User: How does a small protein hold on to a surface where greasy leucines and a phenylalanine lie among charged side chains? The target is a bacterial DUF1653 domain-containing protein, and the binder is a 74-residue minibinder.

Target sequence: MSADILVHQSVYHFGGQDYPVCVYSRPDGSHVARTAFSAEDVIVNDGPTLEEVLAKHQRLLPLAVNSRQLLRNFRSER

Starting binder: MKKKKKLSEEEEELIEELISNFRELITEYMKIFIQANSSGLSSEEARAYMEEAMKEIVFNARLLLEIIEKSLKQ

Advisor: It has to cover the nonpolar groups while leaving the polar ones with partners or water. This binder uses two helices to do so. All structures and binding effects here come from computation, not from measurement. Each round is compared with the parent sequence, the best design up to that point.

User: What does E56T do in the binder's second helix?

Advisor: It is predicted to destabilize the complex. Glu56 forms a salt bridge with target Arg68, and with threonine no reliable binding arrangement emerges. A short, neutral side chain probably cannot replace that charge pair.

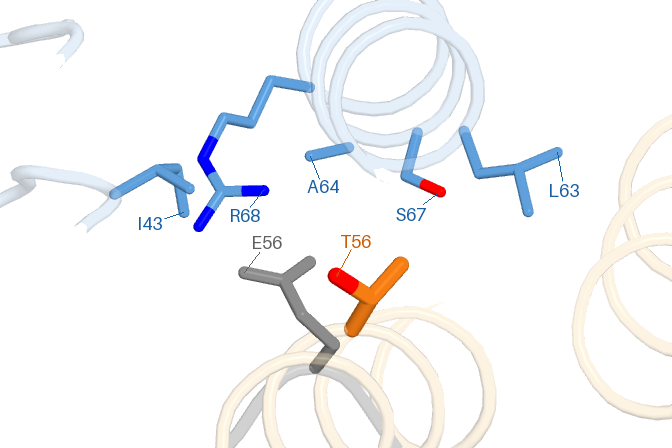
E56T near target Ala64, Ser67 and Arg68, with the old side chain gray, the new one orange and target residues blue. Only one of the repeated predictions is pictured each time, with dashes for its possible hydrogen bonds; the text follows the consensus of the predictions, so the two can differ.

User: And E17Y, in the first helix?

Advisor: The prediction is a less stable complex. Glu17 lies against target Leu70, whereas the tyrosine variant has no trustworthy placement. The bulky ring may fit poorly there.

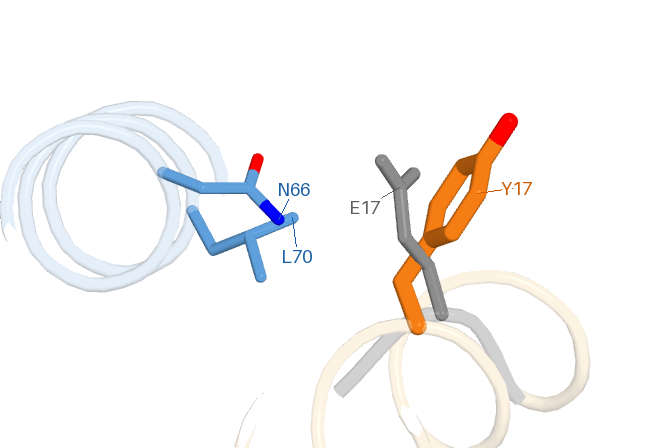
E17Y beside target Asn66 and Leu70.

User: What about E17M/N60A, one mutation in each helix?

Advisor: Predicted stability is about the same, so the parent sequence stays. Flexible Met17 keeps the contact with target Leu70. Ala60 gives up the asparagine's hydrogen bond to target Ser67, while binder Ile32 picks up target Lys56. The changes may be individually mild or may offset each other.

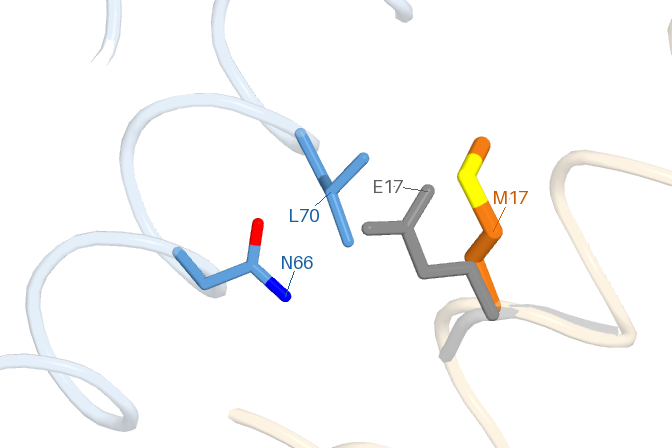
E17M beside target Asn66 and Leu70.

User: How does E10K/Q74N fare, in the first helix and at the binder's tail?

Advisor: The pair is predicted to stabilize the complex and is carried forward. Glu10 sits near target Glu77, negative against negative, while Lys10 just grazes it. Binder position 74 has no lasting contact either way. Relief of repulsion is a plausible cause, though neither mutation is tested alone.

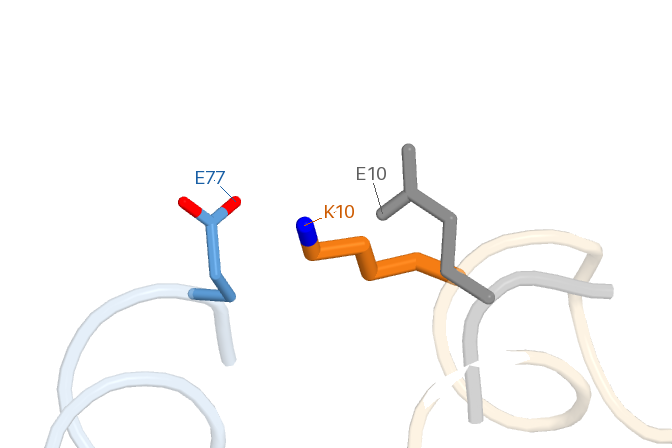
E10K near target Glu77.

User: What happens with K31N, further along the first helix?

Advisor: It leaves the predicted stability essentially unchanged and is not kept. Lys31 only brushes target Arg59, and Asn31 makes no persistent contact, so there seems little to lose. Elsewhere, binder Tyr49 gains a contact with target Asn45.

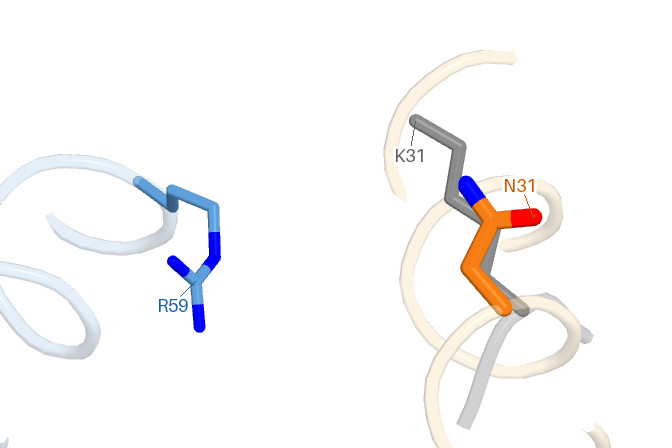
K31N near target Arg59.

User: And L14I/E24K, both in the first helix?

Advisor: Together they are predicted to stabilize the complex, giving a new parent sequence. Leu14 rests on target Phe74, and Ile14 also reaches Leu70 and Asn73. Lys24 lies on target Leu63 as the glutamate did, and binder Glu11 now meets Phe74. Isoleucine's branching may suit this patch, but the credit belongs to the pair.

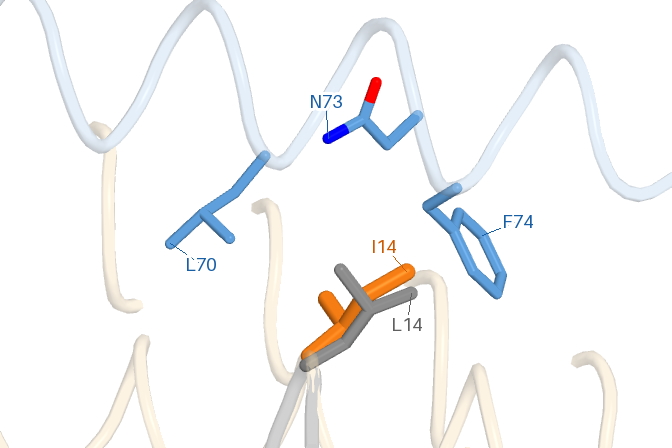
L14I among target Leu70, Asn73 and Phe74.

User: What does E11A do in that helix?

Advisor: No real change in stability is predicted, and the parent sequence stands. Alanine loses the contact with target Phe74. Binder Lys10 gains a salt bridge to target Glu77 and binder Gln35 a hydrogen bond to target Arg59, while binder Phe59 slips off target Ser67 and Leu71. Gains and losses may cancel.

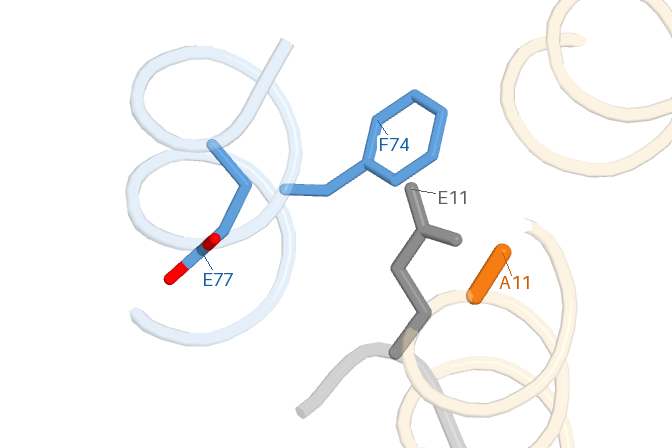
E11A near target Phe74 and Glu77.

User: What about N21M, midway along the first helix?

Advisor: This is predicted to destabilize the complex severely. Asn21 hydrogen-bonds to the backbone of target Leu63 and to Asn66, nestling against both. With methionine, the binder finds no convincing position, probably because that side chain cannot replace the amide's hydrogen bonds.

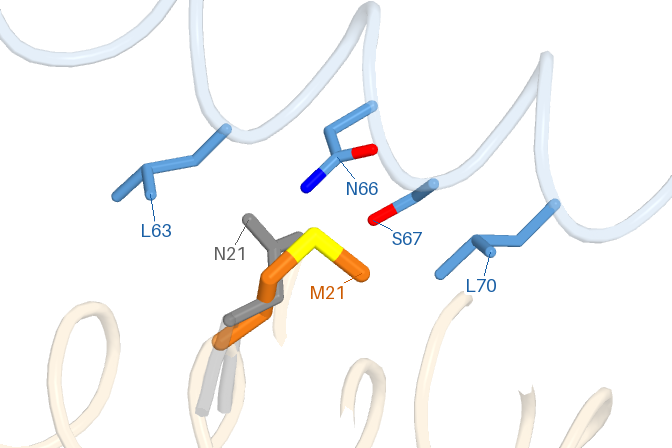
N21M among target Leu63, Asn66, Ser67 and Leu70.

User: And S8G/L63R, in the opening loop and the second helix?

Advisor: A large destabilization is predicted. Binder Ser8 hardly meets target Glu77, but binder Leu63 sits against target Leu70 and Leu71. The variant has no dependable binding mode. Pushing a charge into that greasy patch is the likelier culprit, although the glycine may contribute.

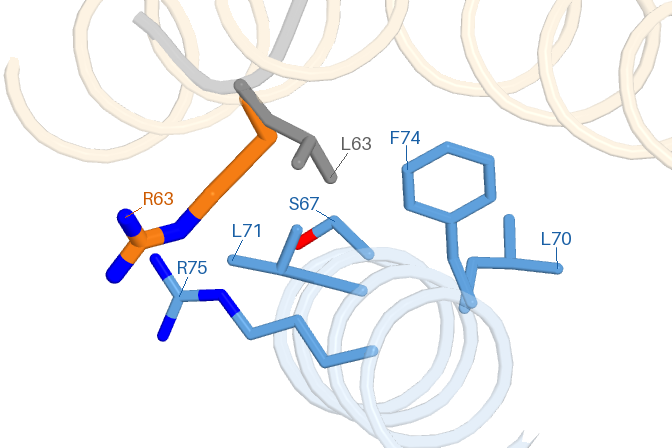
L63R near target Leu70, Leu71, Phe74 and Arg75.

User: How does E11D fare in the first helix?

Advisor: The complex is predicted to be about as stable as before, so the mutation is dropped. Aspartate still touches target Phe74, and binder Glu56 adds a contact with target Ile43. Since alanine is also tolerated, position 11 seems undemanding.

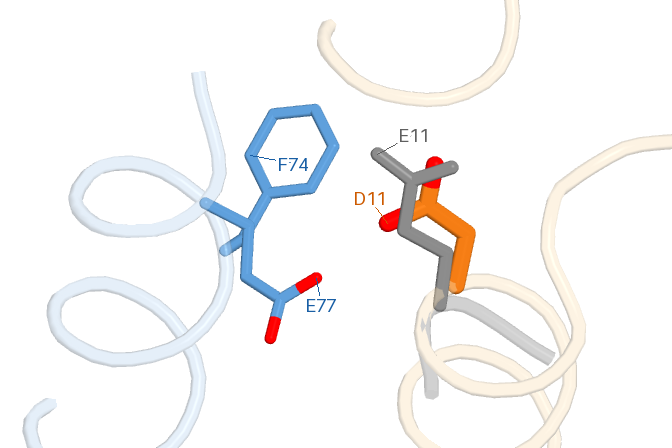
E11D near target Phe74 and Glu77.

User: What about I14L/N21I, in the same helix?

Advisor: The pair is predicted to destabilize the complex greatly. In the parent sequence, Ile14 covers target Leu70, Asn73 and Phe74, and Asn21 bonds to target Leu63 and Asn66. The variant cannot be placed with confidence. Earlier designs accommodate Leu14, so suspicion falls mainly on losing the amide.

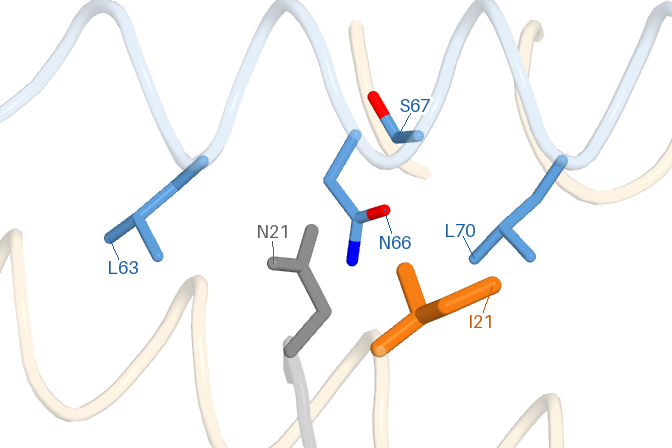
N21I near target Leu63, Asn66, Ser67 and Leu70, with the variant laid onto the earlier design's pose.

User: And N21F/E56T, across both helices?

Advisor: Here the predicted complex is far less stable. The mutations remove Asn21's hydrogen-bonding amide and Glu56, which pairs with target Arg68 and lies along Leu60 and Ala64. No credible arrangement remains. Both positions appear to need their polar groups, though their shares cannot be separated here.

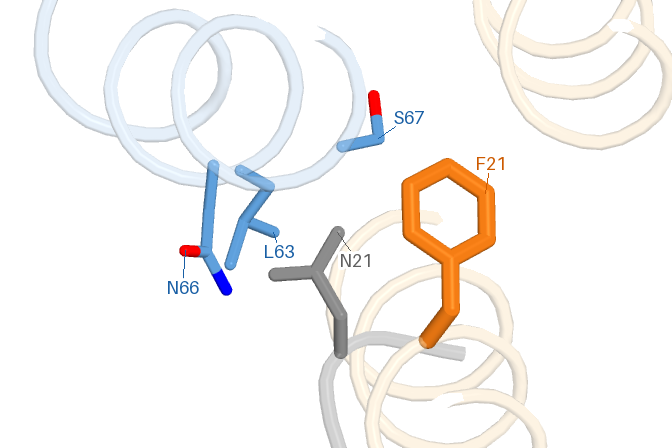
N21F near target Leu63, Asn66 and Ser67, with the variant overlaid on the earlier design's pose.

User: What does K6N/E52D do, in the opening loop and the second helix?

Advisor: It is predicted to destabilize the complex. Binder position 6 stays clear of the target. Binder Glu52 hydrogen-bonds to the backbone of Val44, in a target strand, and rests on Val44 and Leu60. The shorter Asp52 turns to target Asn45 and the Asp46 backbone and pairs with Lys56, but also approaches Asp46's negative charge. Binder Phe59 and Glu66 lose target Leu71 and Phe74, respectively. The new contacts, including binder Glu11 pairing with target Arg78, apparently do not compensate.

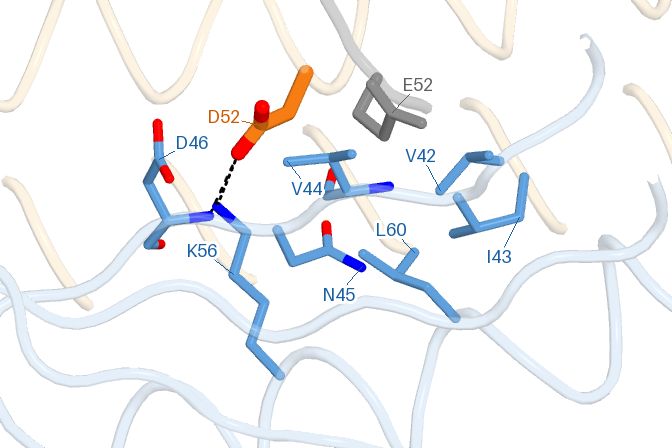
E52D near target Val44, Asn45, Asp46, Lys56 and Leu60.

User: And K10R/K24R, in the first helix?

Advisor: Destabilization is predicted, although the charges are preserved. Lys10 lies against target Glu77, whereas Arg10 has no stable contact. Arg24 stays on target Leu63, and binder Glu11 loses target Phe74. Side-chain shape may matter as well as charge, at either position.

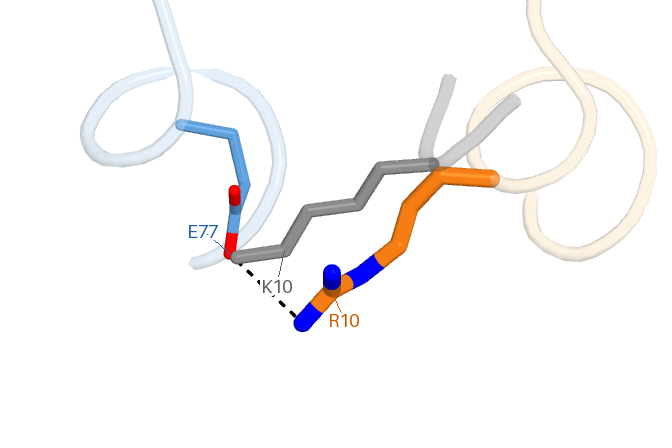
K10R near target Glu77.

User: What about E52A, in the second helix?

Advisor: This mutation is predicted to destabilize the complex. Alanine loses the hydrogen bond to the target's Val44 backbone and only skims Val44, Asn45 and Leu60. Taken with the aspartate variant, this suggests the site needs glutamate's reach as well as its carboxylate.

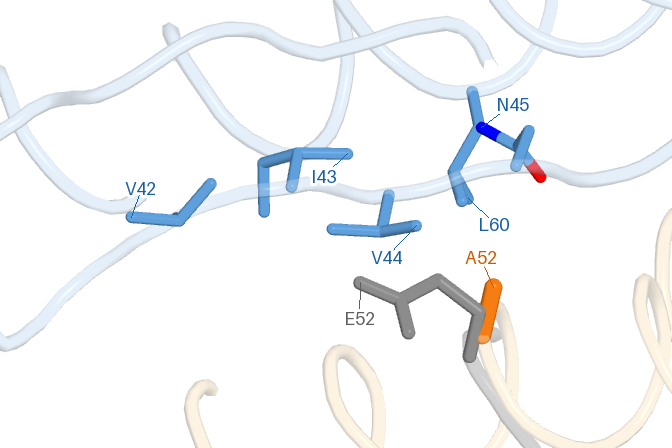
E52A near target Val44, Asn45 and Leu60.

User: And E52D/N60A, in that same helix?

Advisor: A sharp fall in stability is predicted. Asp52 loses target Val44 and sits near the like-charged Asp46, this time without a salt bridge. Binder Asn60 only grazes target Ser67, and alanine loses even that. Binder Glu56 trades target Ala64 for Ile43, and contacts with target Leu71 and Phe74 drop away. Since N60A is tolerated alongside E17M, the aspartate looks the more likely cause, perhaps worsened by the combination.

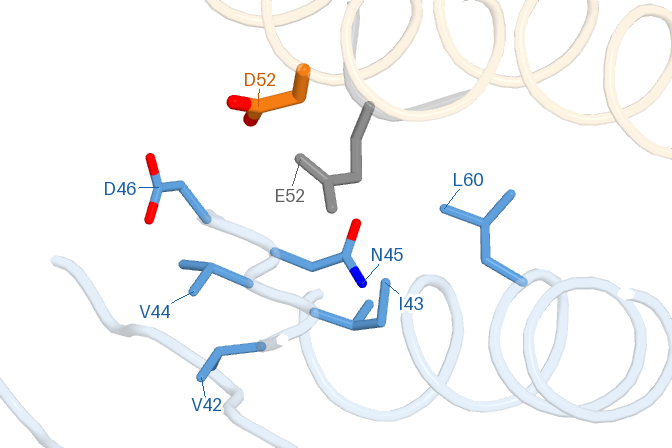
E52D near target Val44, Asn45, Asp46 and Leu60.

User: How does K31R fare in the first helix?

Advisor: It is predicted to stabilize the complex and joins the parent sequence. Both side chains bring positive charge near target Arg59, but arginine also presses against it. Flat guanidinium groups can stack despite their charge, which might explain a gain that asparagine does not provide.

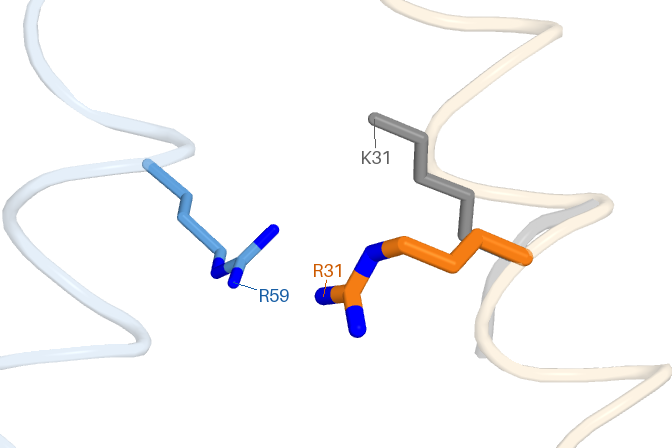
K31R beside target Arg59.

User: And A53I, in the second helix?

Advisor: The prediction is a more stable complex, so Ile53 is kept. Alanine and isoleucine both make only glancing contact with target Leu60, so the contacts do not explain the improvement.

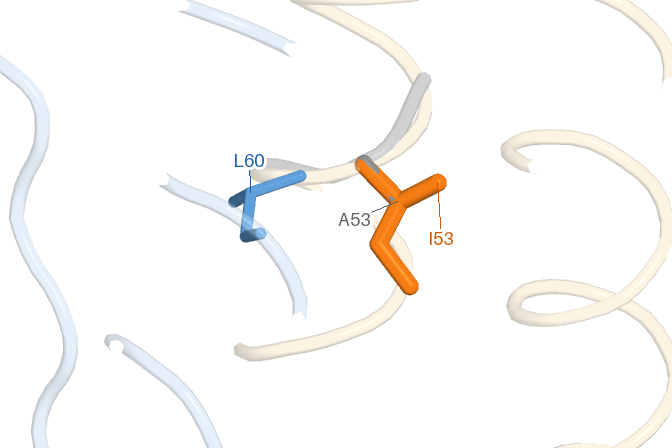
A53I near target Leu60.

User: What does L41M do, in the loop between the helices?

Advisor: Predicted stability holds about level, and the parent sequence is retained. Neither side chain engages the target steadily, although binder Ile14 regains a contact with target Asn73.

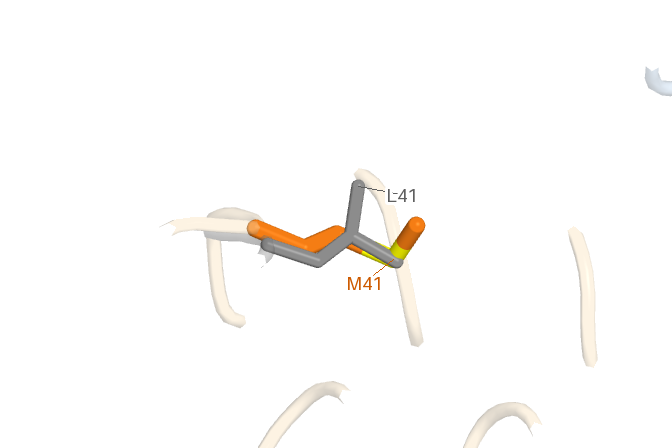
L41M, with no target residue close enough to be drawn.

User: Which design comes out best overall?

Advisor: The one carrying E10K/L14I/E24K/K31R/A53I/Q74N. It is predicted to form a far more stable complex than the starting binder, and its modelled interface is confident.

Final binder: MKKKKKLSEKEEEIIEELISNFRKLITEYMRIFIQANSSGLSSEEARAYMEEIMKEIVFNARLLLEIIEKSLKN

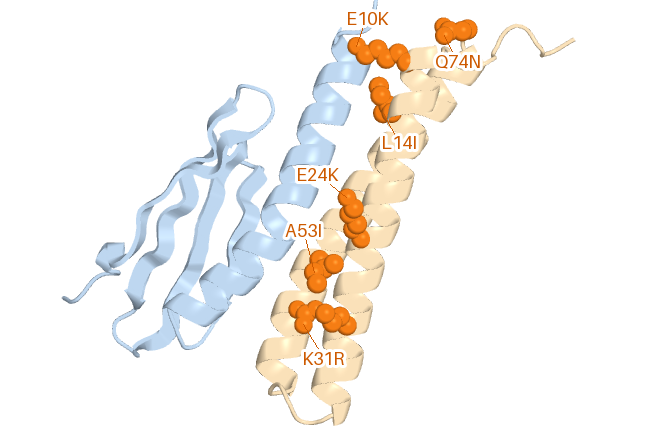
The whole final complex, with the target pale blue, the binder pale orange and side chains that differ from the start as orange spheres.

User: So what does this target want from a binder?

Advisor: The predictions favor nonpolar cover for its helical surface. Binder Ile14, Leu18, Phe59, Leu63 and Ile67 cover target Leu70, Leu71 and Phe74. Binder Leu25 meets target Leu63, and binder Tyr49 meets target Lys56 and Leu60, though most of these positions are never varied.

They also favor precisely placed polar groups on the binder: Asn21 for the target's Leu63 backbone and Asn66, Glu52 for its Val44 backbone, and Glu56 for its Arg68. Binder Glu28, Glu45 and Glu66 add modelled salt bridges to target Arg59, Lys56 and Arg75. Arg31 and Ile53 are each favored individually, while Lys10, Ile14 and Lys24 have support only from paired mutations. Binder positions 11 and 41 look tolerant.

On the binder, the predictions argue against a nonpolar residue at 21, a shorter side chain at 52 or 56, tyrosine at 17, arginines at both 10 and 24, and probably a charge at 63, where it faces the target's leucines.